Tuning a nanobody against a DUF2488 family protein

Our target is a DUF2488 family protein from Aphanocapsa feldmannii, or possibly one domain of it, with this sequence: MGIYHFVAASERFLCEEEPLEELLRERTRNYAEHDKAIDFWLVRQPAFLESGAIGPEVDSVPRPAAALISTDRKFITFMKLRLEFVLRGCFEAPSDTIADALASIGN

Our binder is a 117-residue nanobody, numbered sequentially along its chain rather than by an antibody scheme, and it starts as: QVQLQESGGGLVQAGGSLRLSCAASGSLDSFRLLGWYRQAPGKQRELVAVINDEETGYADSVKGRFTISRDNAKNTVYLQMDSLRPEDTAVYYCNAKDRVRLDVEYWGQGTQVTVSS

Predicted starting complex, target first:
Amino acid sequence: MGIYHFVAASERFLCEEEPLEELLRERTRNYAEHDKAIDFWLVRQPAFLESGAIGPEVDSVPRPAAALISTDRKFITFMKLRLEFVLRGCFEAPSDTIADALASIGN
Amino acid sequence: QVQLQESGGGLVQAGGSLRLSCAASGSLDSFRLLGWYRQAPGKQRELVAVINDEETGYADSVKGRFTISRDNAKNTVYLQMDSLRPEDTAVYYCNAKDRVRLDVEYWGQGTQVTVSS
């Protein structure tokens, strides 16, 4: 059980238009150098957005959506400030409404 | 037209400290987001630190070592850089995003920071 923070937007914005791939690759490299377990994930069509647990503001996120999810709140704050116009939030998982924080509903 | 002018760069030994300043030609309240970017030779410009009215954010590579702050009375944004490393060597740029015109942003000319081992 844990608290997951996220930013969410359209899949196109997060996965294609923003240069997040390089940023996440460098973060992964930094984690490996410091022997730190990965605590961030870019999830396409994340199931938690459809759970009802976040609230009605998820309707403003165009579908198909994506989310950058992390247990590191400060990382998500940095990403929210960098990206600006993305939905920011958090949720607890596993829970009655969200069985898997990282589940995708895509394909 | 807003102008941003960085200062405070220079040569410093590893482990040392520098404070960068970014003086704006107008009130900082006219911006929704202020930040510091850096660009090392042959690399892409990367975001280092950001500040808005309520929160600050830092890239992993500088978290715990760098601190962004602002002084509204002086229309100035600062980057306090501690525990400097050779990989921090870069040109540092100030960036400000207009509060009202969401597609408008301003850049300074940059200040060189060189960290010797």

The site centers on a helical stretch of the target carrying Thr77, Phe78, Leu81 and Arg82. Around it are Glu84, Phe85 and Asp72 in loops, Arg88 in a strand and the helical Arg27. The nanobody meets this mix of greasy and charged side chains with all three CDRs and part of its framework. Every structure and effect we discuss comes from computation, and none has been measured in an experiment. At each step we compare a variant with the running best, which for now is the starting design.

We begin in CDR2 with N52G+T56P. The binder's Asn52 rests against the target's Leu81, while its Thr56 only grazes Thr77 and Leu81. The pair is predicted to bind far worse, and we leave it behind. No reliable pose emerges, so there are no new contacts to inspect. Glycine removes a side chain and loosens the backbone, whereas proline constrains it. Either could disturb the loop, and we cannot separate them here.

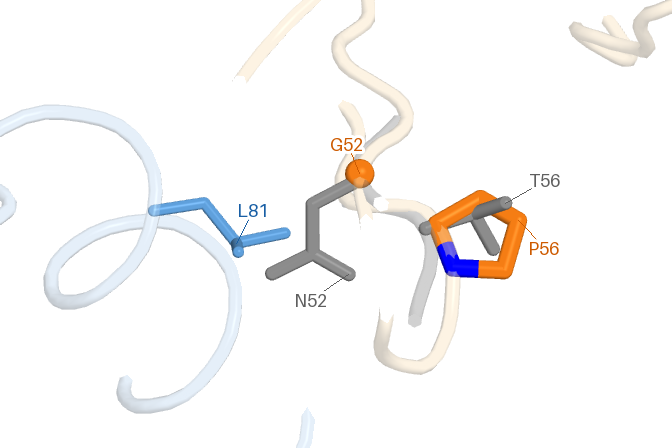
N52G+T56P is overlaid on the earlier pose near target Leu81, with old side chains in gray, new ones in orange and target residues in blue. The close-ups each come from a single predicted structure, whose polar contacts are dashed; a bond that most other predictions lack is treated as absent in the text.

Next comes R32H+L102I. Arg32, in the binder's CDR1, forms a salt bridge with the target's Glu84, and Leu102, in CDR3, lies against the target's Phe85. This combination is computed to be strongly unfavorable, with no convincing placement on the target. Histidine is shorter than arginine and mostly uncharged, and isoleucine branches closer to the backbone than leucine, so either contact might suffer.

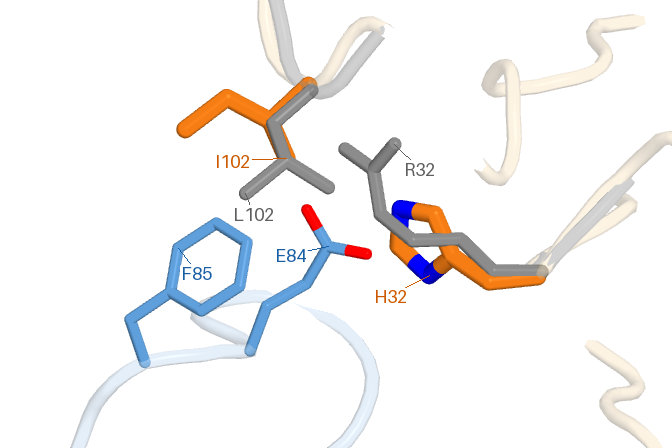
R32H+L102I is overlaid on the earlier pose beside target Glu84 and Phe85.

R32N+L33H changes neighbors in CDR1: the arginine that pairs with Glu84, and a leucine that touches the target's Leu81 and Glu84. Together they are expected to reduce affinity sharply, and the complex becomes uncertain. We have removed a positive charge and made a hydrophobic position polar at once, so the blame remains shared.

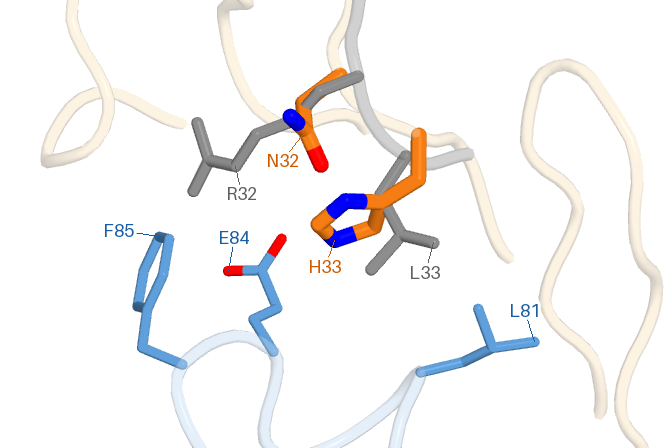
R32N+L33H is overlaid on the earlier pose among target Leu81, Glu84 and Phe85.

With R32S, the binder's salt-bridge partner for Glu84 changes by itself. The variant is predicted to bind much worse and has no dependable pose. Serine offers neither the reach nor the charge of arginine. The binder's Lys97, in CDR3, also pairs with Glu84 in the starting design, but apparently it cannot make up for the loss.

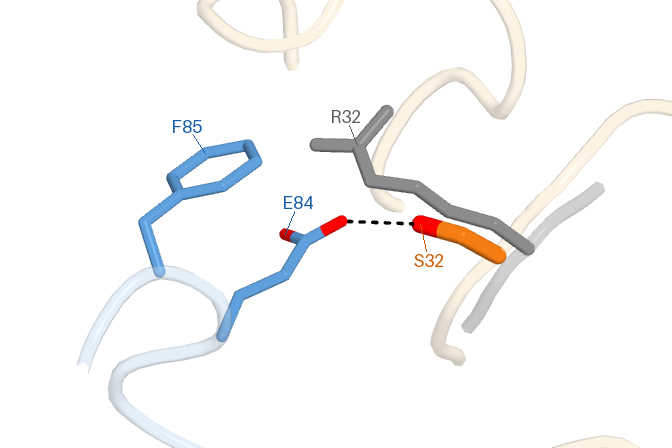
R32S is shown with target Glu84 and Phe85.

Now take R32L+T56I, which puts hydrophobic side chains in place of the arginine at Glu84 and the threonine at the edge of Thr77 and Leu81. The result is computed to be highly unfavorable, again without a trustworthy complex. Leucine cannot pair with a carboxylate, which may be explanation enough, so we learn little about isoleucine at 56.

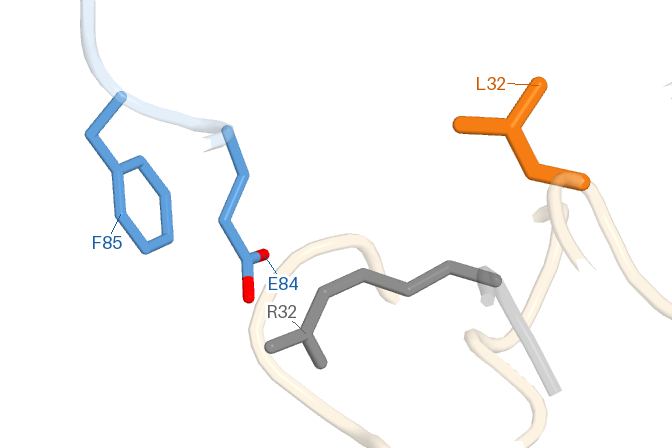
The R32L substitution of this pair is shown with target Glu84 and Phe85.

T56S takes a methyl group off that same CDR2 threonine, which brushes the target's Thr77 and Leu81. This is expected to enhance affinity greatly, and it becomes the running best. Ser56 skims the same residues just as lightly, so its contacts do not explain the gain. Perhaps an unbranched side chain lets the loop settle more comfortably against the helix.

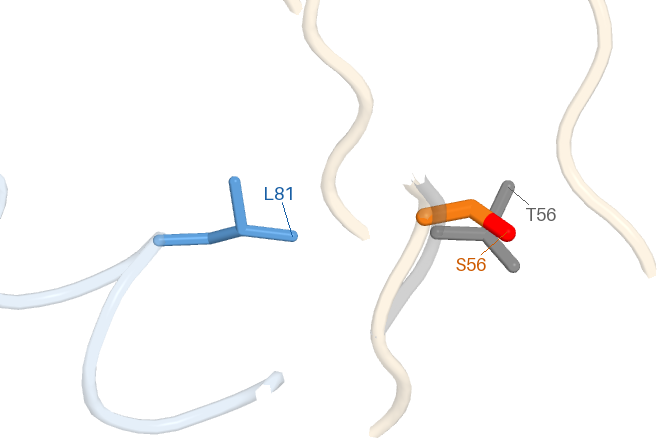
T56S is shown next to target Leu81.

With Ser56 in place, we try D53S, at a CDR2 aspartate that makes no lasting contact with the target. Predicted binding is essentially unchanged, so we keep the aspartate. The serine stays clear of the target too, although the binder's Glu55 now leans on Leu81. The negative charge at 53 seems to contribute little to recognition.

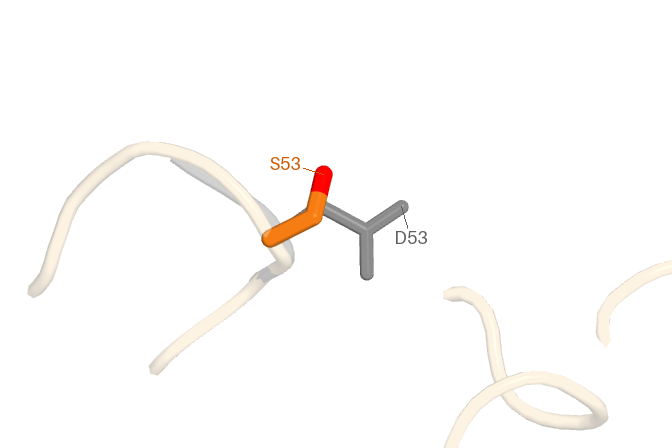
D53S is shown, with no target residue near enough to be drawn.

Y58H exchanges one ring for another where the binder's Tyr58, also in CDR2, just reaches the target's Phe78. The substitution is computed to be about neutral and is not carried forward. Histidine makes the same glancing contact, and Glu55 again picks up Leu81 without any clear benefit. A ring this peripheral can probably vary in size and polarity at little cost.

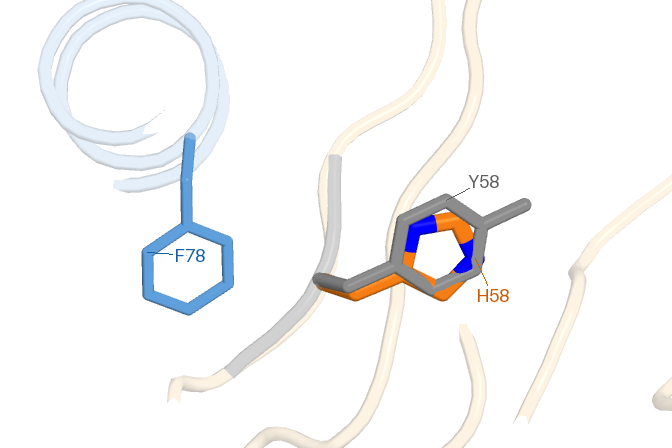
Y58H is shown beside target Phe78.

We return to CDR1 for R32H alone, replacing the arginine bridged to the target's Glu84. It is predicted to bind far worse, and no credible pose remains. Like serine, histidine probably lacks the length and steady positive charge that this pairing needs. It could thus account for the earlier R32H+L102I result, which leaves isoleucine at 102 an open question.

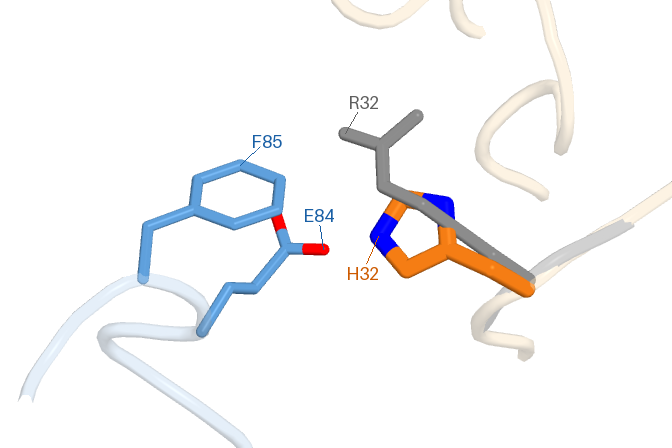
R32H is overlaid on the earlier pose near target Glu84 and Phe85.

E55P concerns a CDR2 glutamate that lies against the target's Thr77 and forms a salt bridge with its Arg88. We get a variant expected to reduce affinity severely, with no well-defined binding position. Proline removes the negative charge and also restricts the backbone, and either change could plausibly release this edge of the interface.

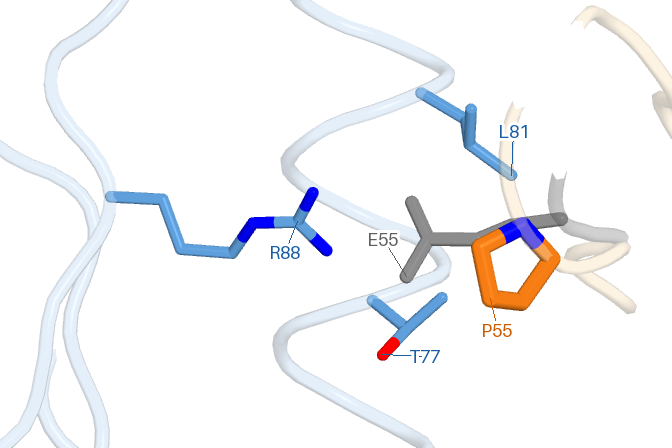
E55P is overlaid on the earlier pose with target Thr77, Leu81 and Arg88.

In N52I, the binder's asparagine against the target's Leu81 gives way to a hydrophobic residue. The computed effect is strongly unfavorable, and the pose is no longer reliable. Isoleucine might look like a natural partner for leucine, but its branched shape may not fit here. Asparagine may also support CDR2 through hydrogen bonds that isoleucine cannot make.

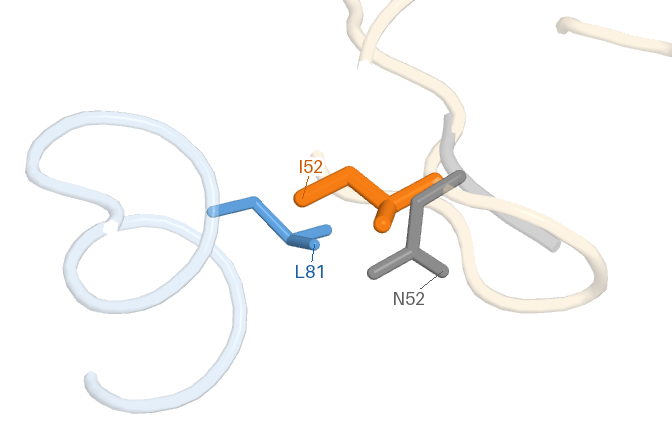
N52I is overlaid on the earlier pose beside target Leu81.

E55Q turns the binder's acid into an amide of nearly the same size, at the position touching Thr77 and paired with Arg88. The nanobody is predicted to bind much worse. It also adopts a different pose, in which Gln55 meets the target's Gly2 and Pro94. Since glutamine keeps the shape but loses the charge, the salt bridge to Arg88 probably helps fix the original orientation, a reading that fits proline as well.

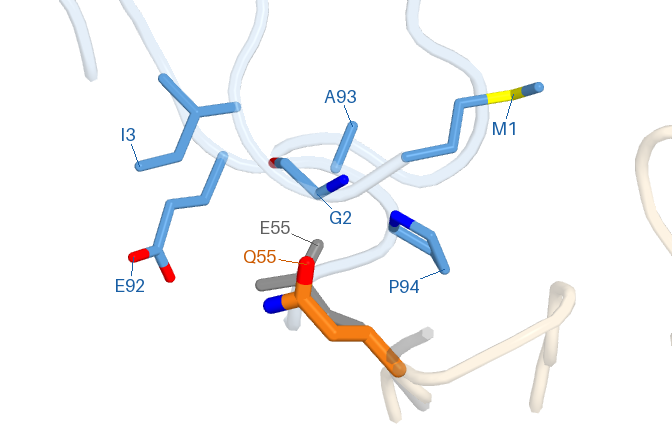
E55Q is shown with the two binders overlaid, near target residues including Gly2, Ile3 and Pro94.

L33A+N52I shortens the CDR1 leucine, which in the running best rests on the target's Glu84, and replaces the CDR2 asparagine at Leu81. This pair is expected to reduce affinity substantially and yields no convincing complex. N52I does that much by itself, so all we can say of alanine at 33 is that it offers no rescue.

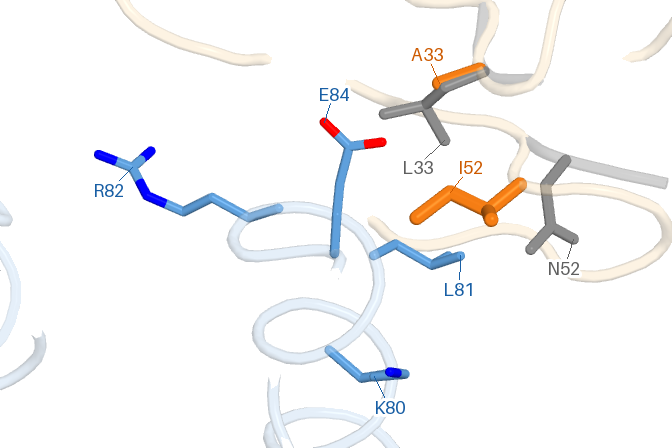
L33A+N52I is overlaid on the earlier pose with target Lys80, Leu81, Arg82 and Glu84.

G57V adds a side chain in CDR2 where the binder's glycine lightly touches the target's Phe78 and Leu81. It is computed to be very unfavorable, leaving the placement uncertain. Valine may crowd the helix, or the loop may need a backbone conformation that glycine adopts easily. A faint contact, then, need not mean there is room to spare.

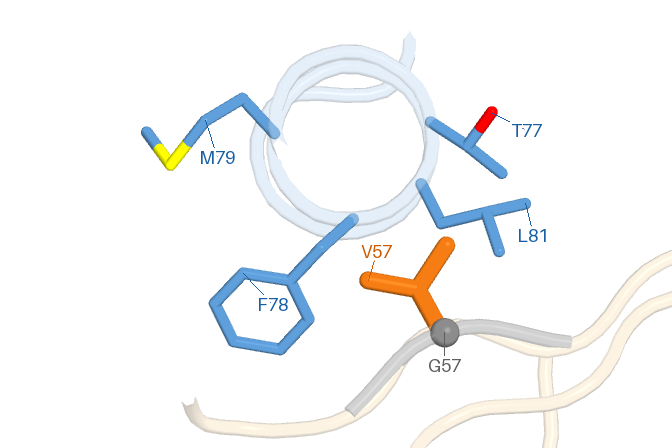
G57V is overlaid on the earlier pose alongside target Thr77, Phe78, Met79 and Leu81.

R32H+L33I alters both of the CDR1 residues facing Glu84, the arginine that pairs with it and the leucine that lies against it. Predicted binding is far worse, with no dependable pose. Histidine at 32 already has this effect alone, presumably through the lost salt bridge, and it masks whatever the leucine isomer does.

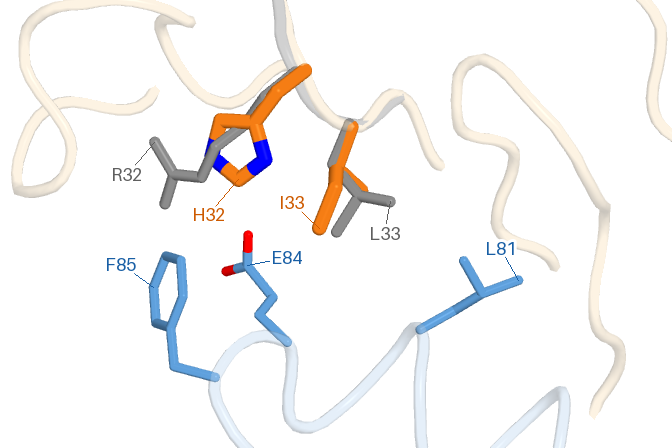
R32H+L33I is overlaid on the earlier pose near target Leu81, Glu84 and Phe85.

Our next step is F31L+V50I. The binder's Phe31, in CDR1, has no persistent target contact, while Val50, in CDR2, sits against the target's Phe78 and Leu81 in the running best. The pair is predicted to bind better, and both substitutions join Ser56 in the new running best. Leu31 remains off the target, and Ile50 keeps the valine's partners. Its extra carbon may fill that hydrophobic patch more snugly, but Leu31 could also help by reshaping CDR1, and neither is tested alone.

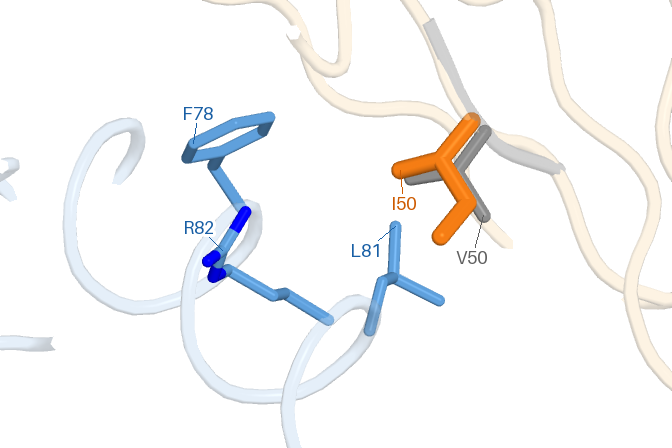
The V50I substitution of this pair is shown with target Phe78, Leu81 and Arg82.

On that background, N52Y+E55L replaces the binder's asparagine at Leu81 and its glutamate at Thr77 and Arg88. The combination is expected to reduce affinity heavily, and no reliable pose survives. Leucine gives up the charge, as proline and glutamine do, and tyrosine is much bulkier than asparagine. Either could be responsible.

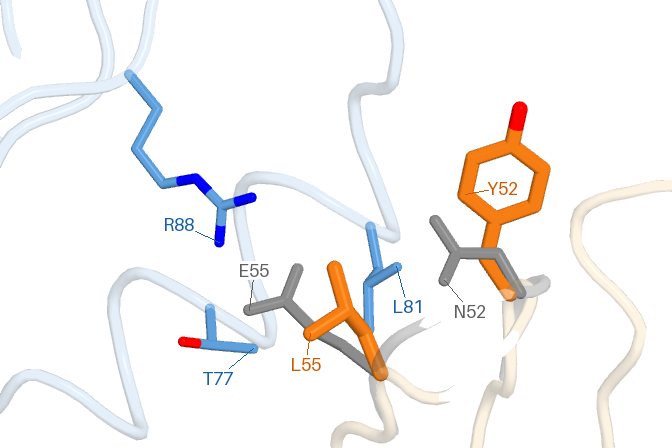
N52Y+E55L is overlaid on the earlier pose with target Thr77, Leu81 and Arg88.

L33R puts a positive charge in place of the binder's leucine lying against the target's Glu84. Affinity is predicted to stay about level, so the running best retains leucine. Arg33 still rests on Glu84 and adds a hydrogen bond to the backbone of the target's Arg82, while the binder's Glu55 gains contact with Leu81. Arginine's long stem may stand in for leucine, with the new bond perhaps offset by the cost of shedding water.

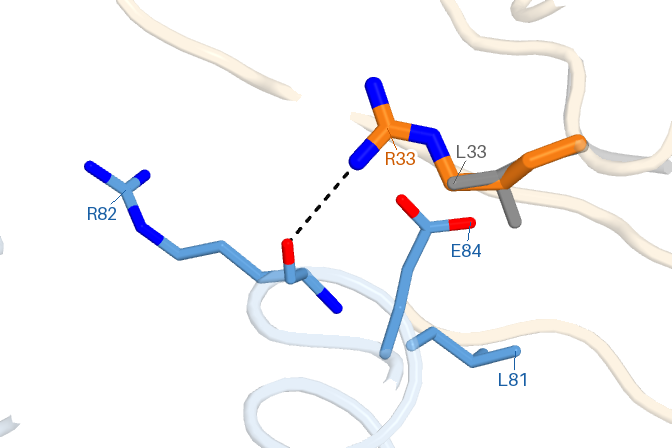
L33R is shown among target Leu81, Arg82 and Glu84.

Y58F removes the hydroxyl from the CDR2 tyrosine at the fringe of the target's Phe78. The computed effect is negligible, and tyrosine stays. Phenylalanine touches Phe78 just as lightly. Taken with the histidine result, this suggests that the interface depends little on which of these rings occupies the position.

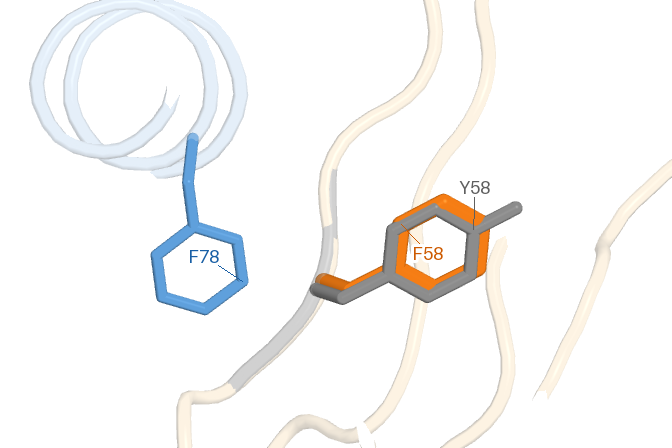
Y58F is shown next to target Phe78.

The best design overall therefore carries F31L+V50I+T56S. It has a confidently modelled interface and is predicted to bind far better than the starting nanobody. Here is its sequence: QVQLQESGGGLVQAGGSLRLSCAASGSLDSLRLLGWYRQAPGKQRELVAIINDEESGYADSVKGRFTISRDNAKNTVYLQMDSLRPEDTAVYYCNAKDRVRLDVEYWGQGTQVTVSS

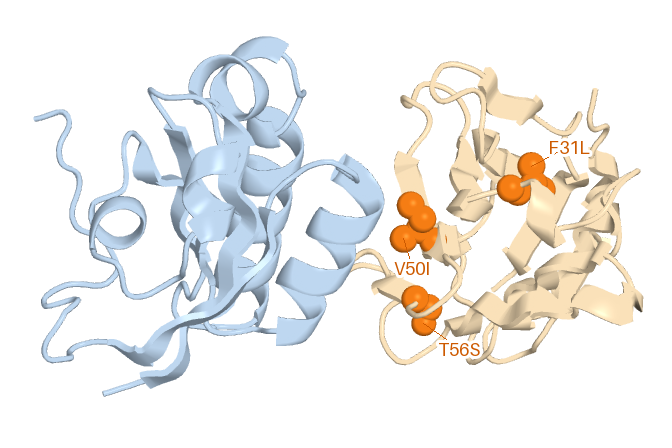
The whole final complex shows the target in pale blue and the binder in pale orange, with the side chains that differ from the start as orange spheres.

So what does this target want from a binder? The predictions favor a hydrophobic center surrounded by matched charges. In the center, the binder's Ile50 covers the target's Phe78 and Leu81, and its framework Leu47 meets Phe78 and Arg82. On the rim, the clearest preferences are a long, positive Arg32 for the target's Glu84 and a negative Glu55 for its Arg88. The modelled interface also joins the binder's Lys97 to Glu84, Asp60 to Arg27, Lys63 to Asp72 and Leu102 to Phe85, although no step tests these individually. Lys63 also lies close to the like-charged Arg27.

Where CDR2 runs along the helix, the predictions favor compact residues: asparagine at 52, serine at 56 and glycine at 57. They also favor Leu31 together with Ile50. There is more freedom at 33, which accepts leucine or arginine, at 53, which accepts aspartate or serine, and at 58, which accepts each ring tried. What they warn against is neutralizing position 32 or 55, or putting a branched hydrophobic side chain at 52 or 57, however inviting the target's nearby Leu81 may look.